Mutating a nanobody against primosomal replication protein N

The target is primosomal replication protein N from Pseudomonadota: MPDNRVVLSGQIVALDPLRFTPAGIPALNLTLGHRSKQVEAGMEREVECEVNVMAMGDLAQQTSRCKIGDGLNVQGFLAKKSRNSSHLVLHANRIELTDSYS

The starting nanobody, numbered sequentially along its chain, is: QVQLVESGGGLVQPGGSLRLSCAASGFTFSNTVMGWYRQAPGKQRELVARFLNEDFTEYADSVKGRFTISGDNAKNTVYLQMNSLKPEDTAVYYCNAVSYGKYNYRNYKEYWGQGTQVTVSS

This is the structural model for those sequences.
């Protein structure tokens, strides 16, 4: 089976309300803001991006209790937002809080 | 051997009220969304309401403010309180359960009751 595994840390910059899919499964959309320093072609560069994240089921319900600014480590796979979209969504299968900055 | 048994349907005049009940048995209800659908003759089945818990429910626009879904987890039962009933609410009402896996939520199972008739007629 070909690999499609993404691990990304960041902070929540947008958090949608919990909703039901048409099939009746809880779903949650959020935007994860990422900033880091990476090495590319032997040179250090600043990396900044925002990634759309979708969670389903119990993970959606649990993550809906988070707040904008919370740090997350998200594990999942990439897929198109819809079959006719060029936009990607990170479909989470694991989410962990990475900070307690209170 | 999952079973969903609806009750509480009947004939009622416009403006009246009915309370539907759905008793569920034969499965463990962690990660289960209960709901009500309805189907009028010659029409497609449509969502009426969904219930995950007291803080997370959904209603069709046509019933908002008139219908209330609630649940009793101790009895594995979901209720639909239907107020201010209109002739267009006439339909067979089906209880529905969607059970999804904790780690495999894309593999979900759907269960349906046999339905209970609601008729709103003067």
């Amino acid at each position: 089976m070909p690999d499609n595994r993404v691990v990304l840390s960041g902070q929540i910059v947008a958090l949608d309300p919990l909703r039901f899919t048409p099939a009746g499964i809880p779903a949650l959309n959020l935007t994860l803001g990422h900033r880091s320093k990476q090495v590319e072609a032997g040179m250090e560069r600043e990396v900044e991006c925002e990634v759309n994240v979708m969670a389903m089921g119990d993970l959606a319900q649990q993550t809906s209790r988070c707040k904008i600014g919370d740090g997350l480590n998200v594990q999942g796979f990439l897929a198109k937002k819809s079959r006719n979209s060029s936009h990607l969504v990170l479909h989470a299968n694991r989410i962990e809080l990475t900070d307690s900055y209170s | 051997q999952v079973q969903l048994v609806e009750s509480g349907g009947g004939l009622v005049q416009p403006g009246g009220s009915l309370r539907l009940s759905c008793a569920a048995s034969g499965f463990t209800f962690s990660n289960t969304v209960m709901g009500w659908y309805r189907q009028a003759p010659g029409k497609q089945r449509e969502l009426v309401a969904r219930f995950l818990n007291e803080d997370f429910t959904e209603y069709a626009d046509s019933v908002k403010g008139r219908f209330t879904i609630s649940g009793d987890n101790a009895k594995n039962t979901v209720y639909l309180q239907m107020n201010s009933l209109k002739p267009e609410d006439t339909a067979v009402y089906y209880c529905n359960a969607v059970s999804y896996g904790k780690y495999n939520y894309r593999n979900y199972k759907e269960y349906w009751g046999q339905g209970t008739q609601v008729t709103v007629s003067s």

Every structure and every verdict on binding here comes from computation rather than from experiment.

What happens with arginine in place of Tyr108, in the nanobody's CDR3?

Prediction: The mutant scores far below the starting design. Tyr108 lies against the target's Ala23 and Ile25, and with arginine the nanobody can no longer be placed reliably. Those two nonpolar side chains offer nothing to balance a charge, so they probably suit a ring better. Tyrosine stays.

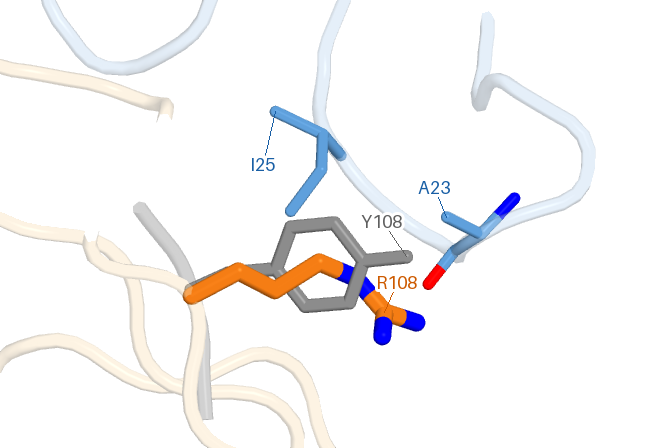
Arginine in place of Tyr108 near the target's Ala23 and Ile25, with the old side chain gray, the new one orange and target residues blue. Dashes in these pictures mark polar contacts in a single prediction; only those that persist from model to model count as bonds in the text.

What about tryptophan in place of Tyr105 together with leucine in place of Tyr108, both in CDR3?

Prediction: This pair scores below the starting design. Tyr105 rests on the target's Met56 and Tyr108 on Ala23 and Ile25, whereas the mutant's position is uncertain. Both new residues are hydrophobic, so nonpolar character alone seems insufficient. This mutant cannot tell us which is responsible, and it is set aside.

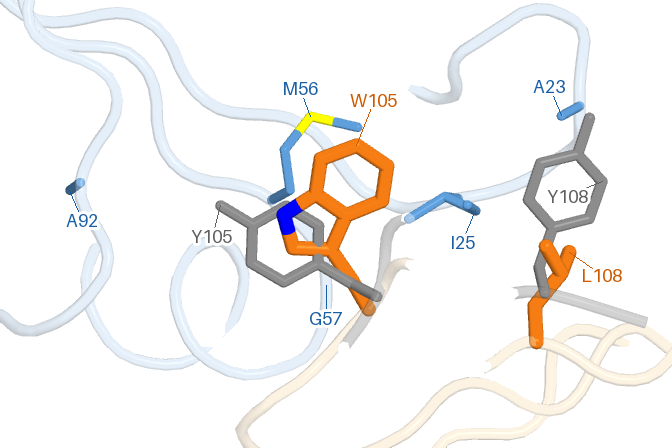
Tryptophan at 105 and leucine at 108, with the target's Ala23, Ile25 and Met56.

How does the nanobody fare with tyrosine in place of Asn53 in CDR2 and methionine in place of Val98 in CDR3?

Prediction: It scores far below the starting design. Asn53 only brushes the target's Gln61, and Val98 grazes Ala23 and Ile25. Enlarging both might fill gaps, but no dependable complex emerges, perhaps because one or both sites lack room. Neither mutation is kept.

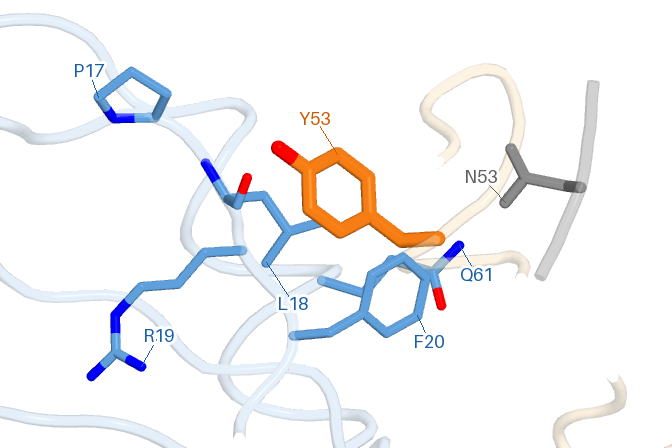
Tyrosine in place of Asn53, near the target's Phe20 and Gln61.

What follows from arginine in place of Leu52 in CDR2 and leucine in place of Tyr100 in CDR3?

Prediction: The result is far below the starting design. Leu52 touches the target's Phe20 and Gln61, while Tyr100 spans Ile25, Pro26 and Gly57. The mutant has no clear binding position. A charge beside Phe20 or the loss of a broad ring could each be costly, and both originals remain.

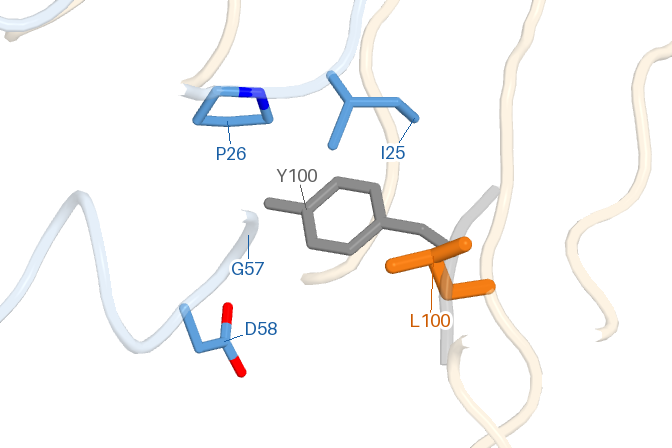
Leucine in place of Tyr100, with the target's Ile25, Pro26, Gly57 and Asp58.

And tryptophan in place of Tyr105 on its own?

Prediction: This mutant scores above the starting design and becomes the best design so far. Tyrosine reaches only the target's Met56, but tryptophan covers Ile25 as well. Its larger ring system plausibly buries more of this hydrophobic surface. The result also points to leucine at 108 as the liability in the earlier pair.

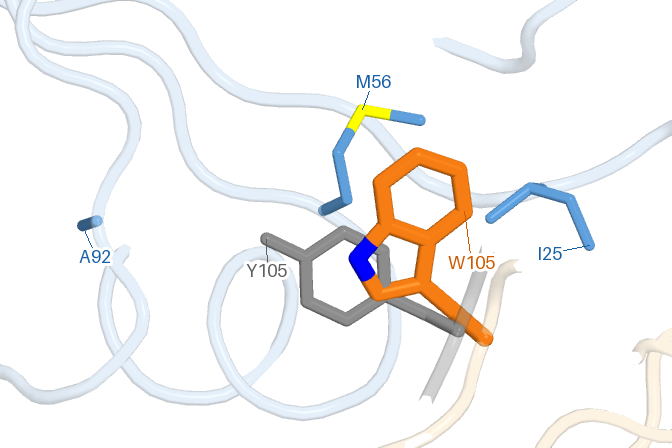
Tryptophan in place of Tyr105, with the target's Ile25, Met56 and Ala92.

With Trp105 carried forward, what does leucine in place of Phe56 in CDR2 do?

Prediction: It scores about level with the best design so far. In the current model Phe56 leans on the target's Leu18. Leucine touches Leu18, Arg19 and Phe20, and the nanobody's Leu52 picks up the target's Pro26. The position appears not to need an aromatic ring, but the added contacts bring no clear gain, so phenylalanine stays.

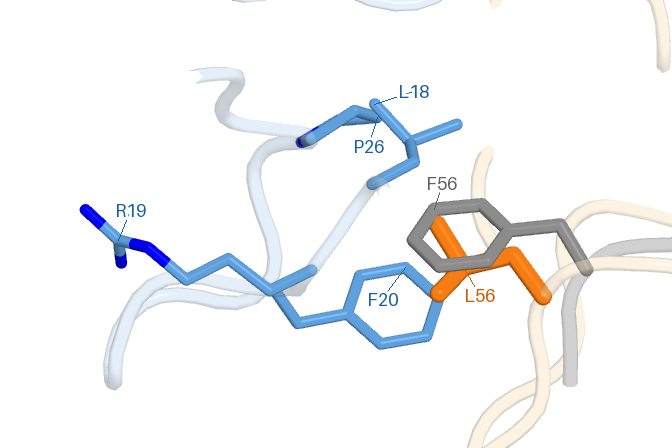
Leucine in place of Phe56, among the target's Leu18, Arg19, Phe20 and Pro26.

How about tyrosine in place of Val33 in CDR1 and threonine in place of Arg50 in CDR2?

Prediction: The mutant lands far below the best design so far. Val33 fits against the target's Phe20 and Pro26. Arg50 lies along Phe20 and Gly24 and hydrogen-bonds to the backbone of Pro22. After the change, no placement is trustworthy. Tyrosine may crowd the valine's site, and threonine is probably too short to make the bond. Both are dropped.

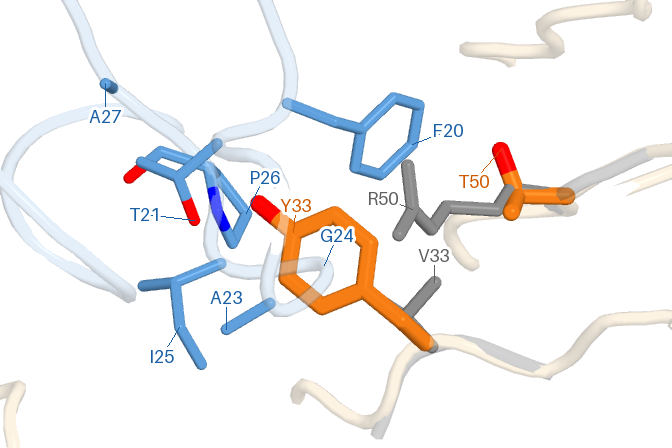
Tyrosine at 33 and threonine at 50, with the target's Phe20, Gly24 and Pro26.

What comes of tyrosine in place of Glu58 in CDR2 and tryptophan in place of Tyr108?

Prediction: Together they score far below the best design so far and are not kept. The nanobody's Glu58 touches the target's Phe20, and Tyr108 covers Ala23 and Ile25. With the bulkier pair, the predicted complex becomes unreliable. Adding ring surface beside nonpolar residues is no guarantee of a fit, though either mutation could be the cause.

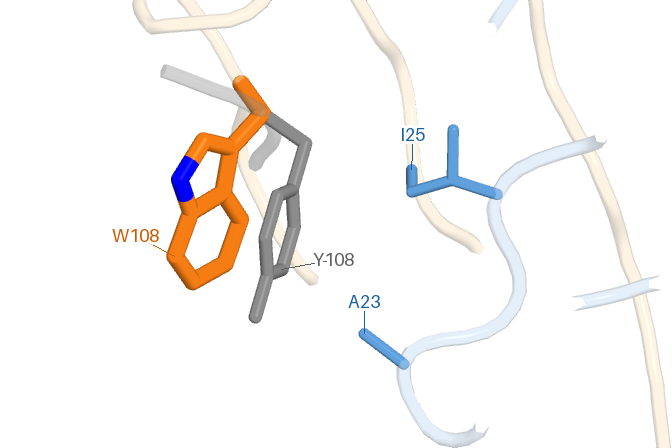
Tryptophan in place of Tyr108, beside the target's Ala23 and Ile25.

What is the effect of tyrosine in place of Asn31 in CDR1?

Prediction: The mutant scores neither clearly above nor below the best design so far. Asparagine and tyrosine both touch the target's Asp58, on a helix. The larger side chain seems to fit without finding a new partner, and Asn31 is retained.

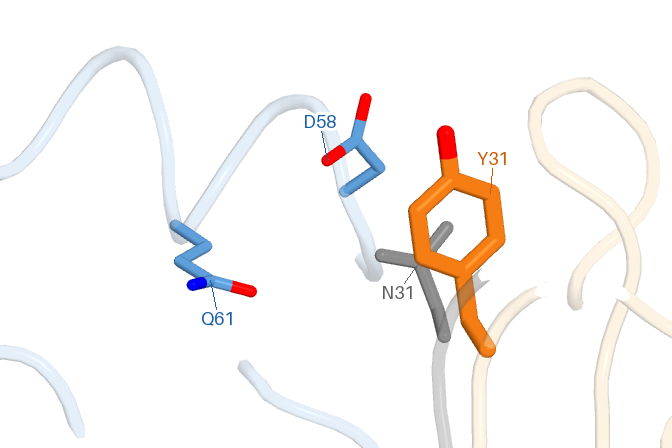
Tyrosine in place of Asn31, near the target's Asp58 and Gln61.

What if proline goes in place of Asn31 and histidine in place of Tyr100?

Prediction: This combination falls far below the best design so far. Asn31 meets the target's Asp58, and Tyr100 now stretches across Ile25, Pro26, Gly57 and Asp58. The mutant cannot be positioned with confidence. Histidine offers a smaller, more polar ring, and proline may constrain CDR1, so both are suspects and neither is adopted.

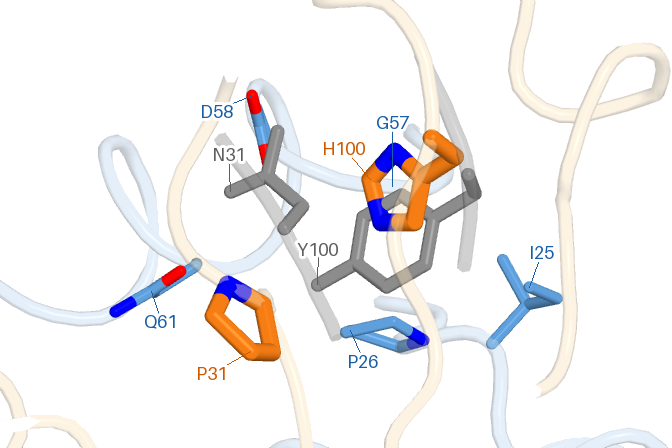
Histidine at 100 and proline at 31, with the target's Ile25, Pro26 and Asp58.

How do aspartate in place of Val98 and asparagine in place of Tyr100 compare?

Prediction: They score far below the best design so far. Val98 sits at the fringe of the target's Ala23 and Ile25, and Tyr100 covers the stretch from Ile25 across to Asp58. No convincing complex forms. Charged and polar groups are likely costly to bury against this mostly nonpolar surface, and the originals stay.

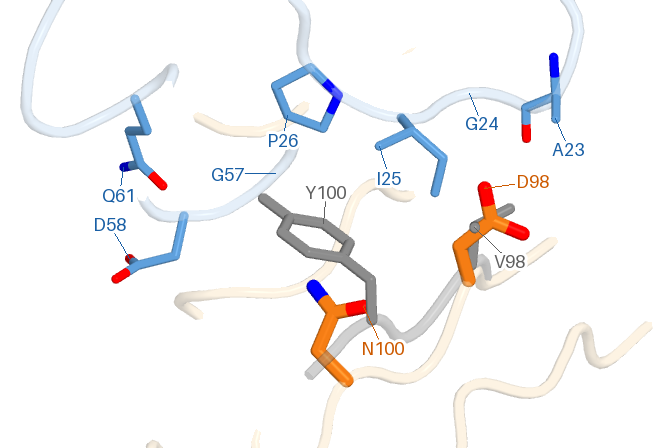
Asparagine at 100 and aspartate at 98, with the target's Ala23, Ile25 and Pro26.

What about arginine in place of Gly101 and asparagine in place of Tyr103, both in CDR3?

Prediction: The pair scores above the best design so far and replaces it. Neither old residue touches the target consistently. Now the backbone of Asn103 hydrogen-bonds to the target's Asp58, Arg101 skims that same residue, and Trp105 extends to Gly57. The loop may settle closer to the helix, with arginine's charge complementing the aspartate, but the credit belongs to the two mutations jointly.

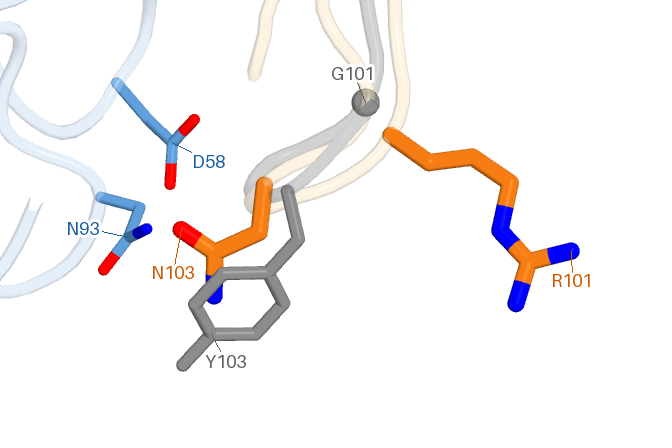
Asparagine at 103 and arginine at 101, with the target's Asp58 and Asn93.

With Arg101 and Asn103 included, how do tryptophan in place of Phe56 and glycine in place of Tyr100 fare?

Prediction: The mutant ends up far below the best design so far. Phe56 here contacts the target's Leu18, Arg19 and Phe20, and Tyr100 still spans Ile25, Pro26, Gly57 and Asp58. The new binding position is unresolved. Glycine removes the whole ring and may loosen CDR3, which leaves tryptophan's own effect unknown. Both are discarded.

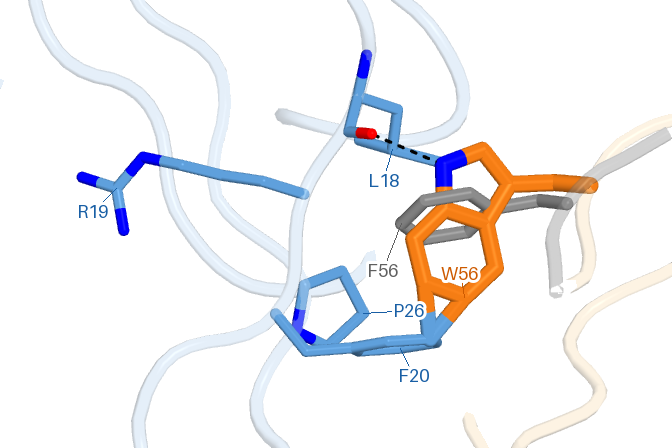
Tryptophan in place of Phe56, among the target's Leu18, Arg19, Phe20 and Pro26.

What happens with lysine in place of Tyr100 and asparagine in place of Lys102 in CDR3?

Prediction: This scores far below the best design so far and is not kept. Lys102 only just reaches the target's Asp58, while Tyr100 touches it along with Ile25, Pro26 and Gly57. Lysine at 100 could in principle pair with the aspartate, yet no reliable complex appears. A flexible charged chain may be a poor cover for the nonpolar residues alongside.

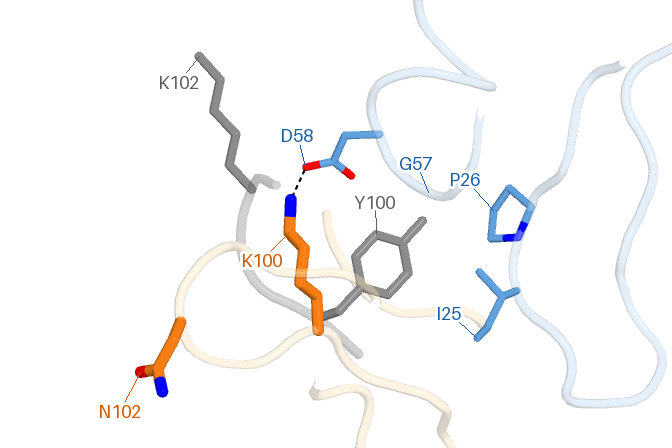
Lysine at 100 and asparagine at 102, with the target's Ile25, Pro26, Gly57 and Asp58.

And proline in place of Arg50 with phenylalanine in place of Tyr100?

Prediction: Far below the best design so far is where this mutant scores. Its placement is too uncertain to show contacts. Phenylalanine preserves the ring that faces the target's Ile25 and Pro26, losing only a hydroxyl. Proline cannot supply Arg50's hydrogen bond to the target's Pro22 and may distort the nanobody's strand. It is the likelier cause, though unproven, and neither mutation stays.

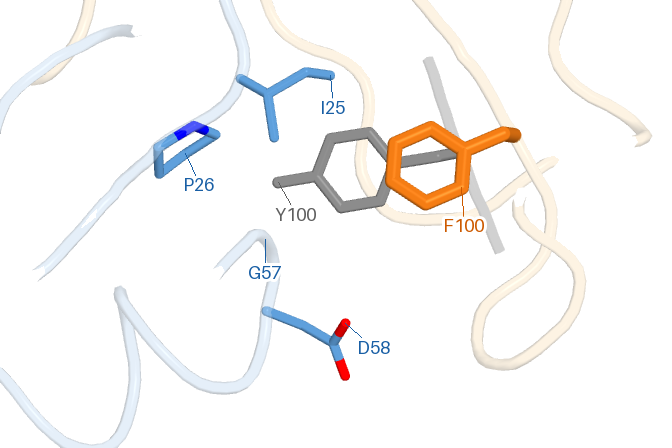
Phenylalanine in place of Tyr100, with the target's Ile25, Pro26, Gly57 and Asp58.

What do glutamine in place of Arg50 and isoleucine in place of Leu52 do?

Prediction: They put the mutant far below the best design so far. Both original residues flank the target's Phe20, with Arg50 also bonding to Pro22 and Leu52 reaching Gln61. Even these moderate changes leave the complex ill-defined. Glutamine is shorter and uncharged, and isoleucine branches nearer the backbone, so reach or shape may matter. Arg50 and Leu52 remain.

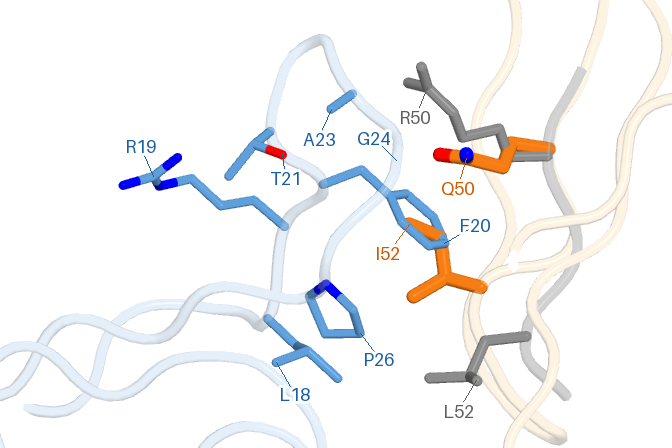
Glutamine at 50 and isoleucine at 52, with the target's Leu18, Phe20, Gly24 and Pro26.

How about serine in place of Phe29 in CDR1 and tyrosine in place of Trp105?

Prediction: The mutant scores far below the best design so far and is dropped. Tyrosine keeps the target's Met56 but gives up Ile25 and Gly57, consistent with the earlier benefit of tryptophan. Position 29 makes no lasting target contact with either residue, although losing phenylalanine could weaken the internal support of CDR1.

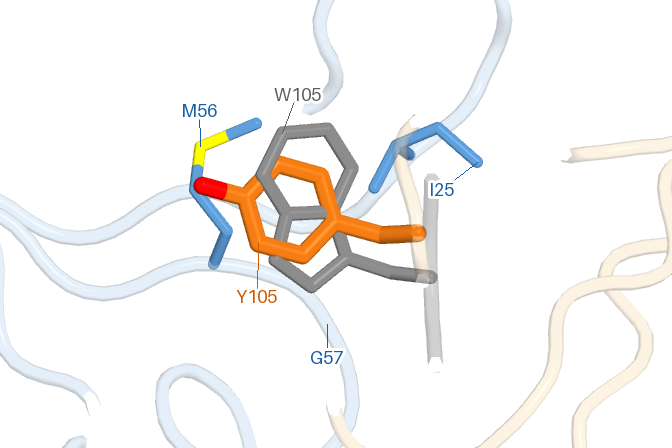
Tyrosine in place of Trp105, with the target's Ile25, Met56 and Gly57.

What results from tyrosine in place of Asn31 together with histidine in place of Phe56?

Prediction: This mutant scores above the best design so far and takes its place. His56 keeps the contact with the target's Leu18 and trades Arg19 and Phe20 for a hydrogen bond to Ser64, which phenylalanine's ring cannot make. Leu52 gains the target's Leu18 and Pro26, and Tyr31 rests against Asp58, which Asn31 now only grazes. Tyr31 alone changed little in an earlier design, hinting that histidine matters more, but histidine is never tested alone.

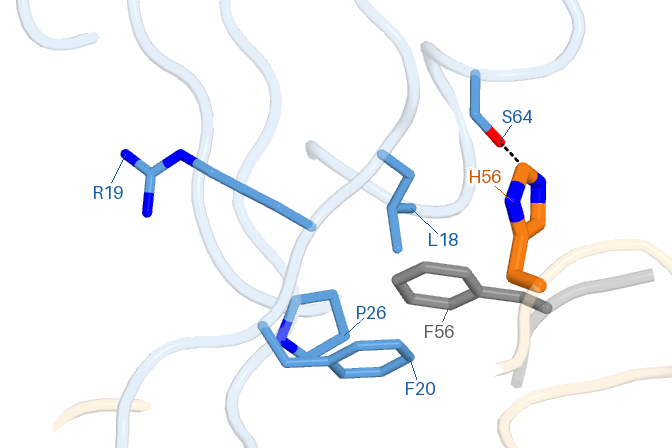
Histidine in place of Phe56, with the target's Leu18, Phe20 and Ser64.

With Tyr31 and His56 carried forward, what does methionine in place of Val98 do by itself?

Prediction: It scores far below the best design so far, and valine stays. Valine lightly touches the target's Ala23 and Ile25, whereas methionine presses against Gly24 and Ile25. The contacts do not explain the drop, though the longer chain may disturb neighboring residues. Methionine could therefore also have contributed to the result of its earlier pairing with Tyr53.

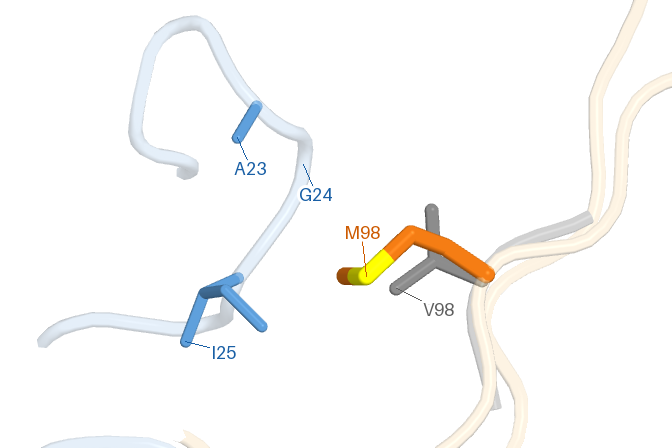
Methionine in place of Val98, with the target's Ala23, Gly24 and Ile25.

The best design overall carries Tyr31, His56, Arg101, Asn103 and Trp105. It scores far above the starting design, and its interface is predicted with confidence.

Its sequence is: QVQLVESGGGLVQPGGSLRLSCAASGFTFSYTVMGWYRQAPGKQRELVARFLNEDHTEYADSVKGRFTISGDNAKNTVYLQMNSLKPEDTAVYYCNAVSYRKNNWRNYKEYWGQGTQVTVSS

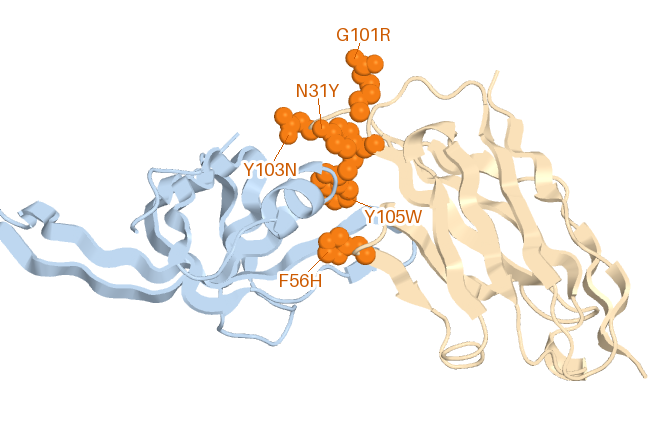
The final complex, with the target pale blue, the nanobody pale orange and the side chains that differ from the start as orange spheres.

For this target, the predictions favor covering the largely nonpolar stretch from Phe20 to Pro26, together with Met56 and Gly57. In the nanobody, tryptophan at 105 bridges the target's Ile25 and Met56, and tyrosines at 100 and 108 also lie against Ile25. Val33, Arg50, Leu52 and Glu58 surround the target's Phe20, with Arg50 reaching the backbone of Pro22. Every mutant that changes Val33, Arg50, Leu52, Glu58 or Tyr100 scores far lower, but always with a second mutation present, so their individual importance is inferred.

Along the target's helix, the predictions favor polar partners: His56 for Ser64, and a CDR3 containing Arg101 and Asn103 that offers a backbone hydrogen bond to Asp58. Nanobody positions 31 and 56 tolerate some variety. The predictions argue against arginine or leucine at 108, methionine at 98, and probably small or charged residues at 100 and shorter ones at 50. Extra contact alone is not enough, since leucine at 56 and methionine at 98 both add some without improving predicted binding.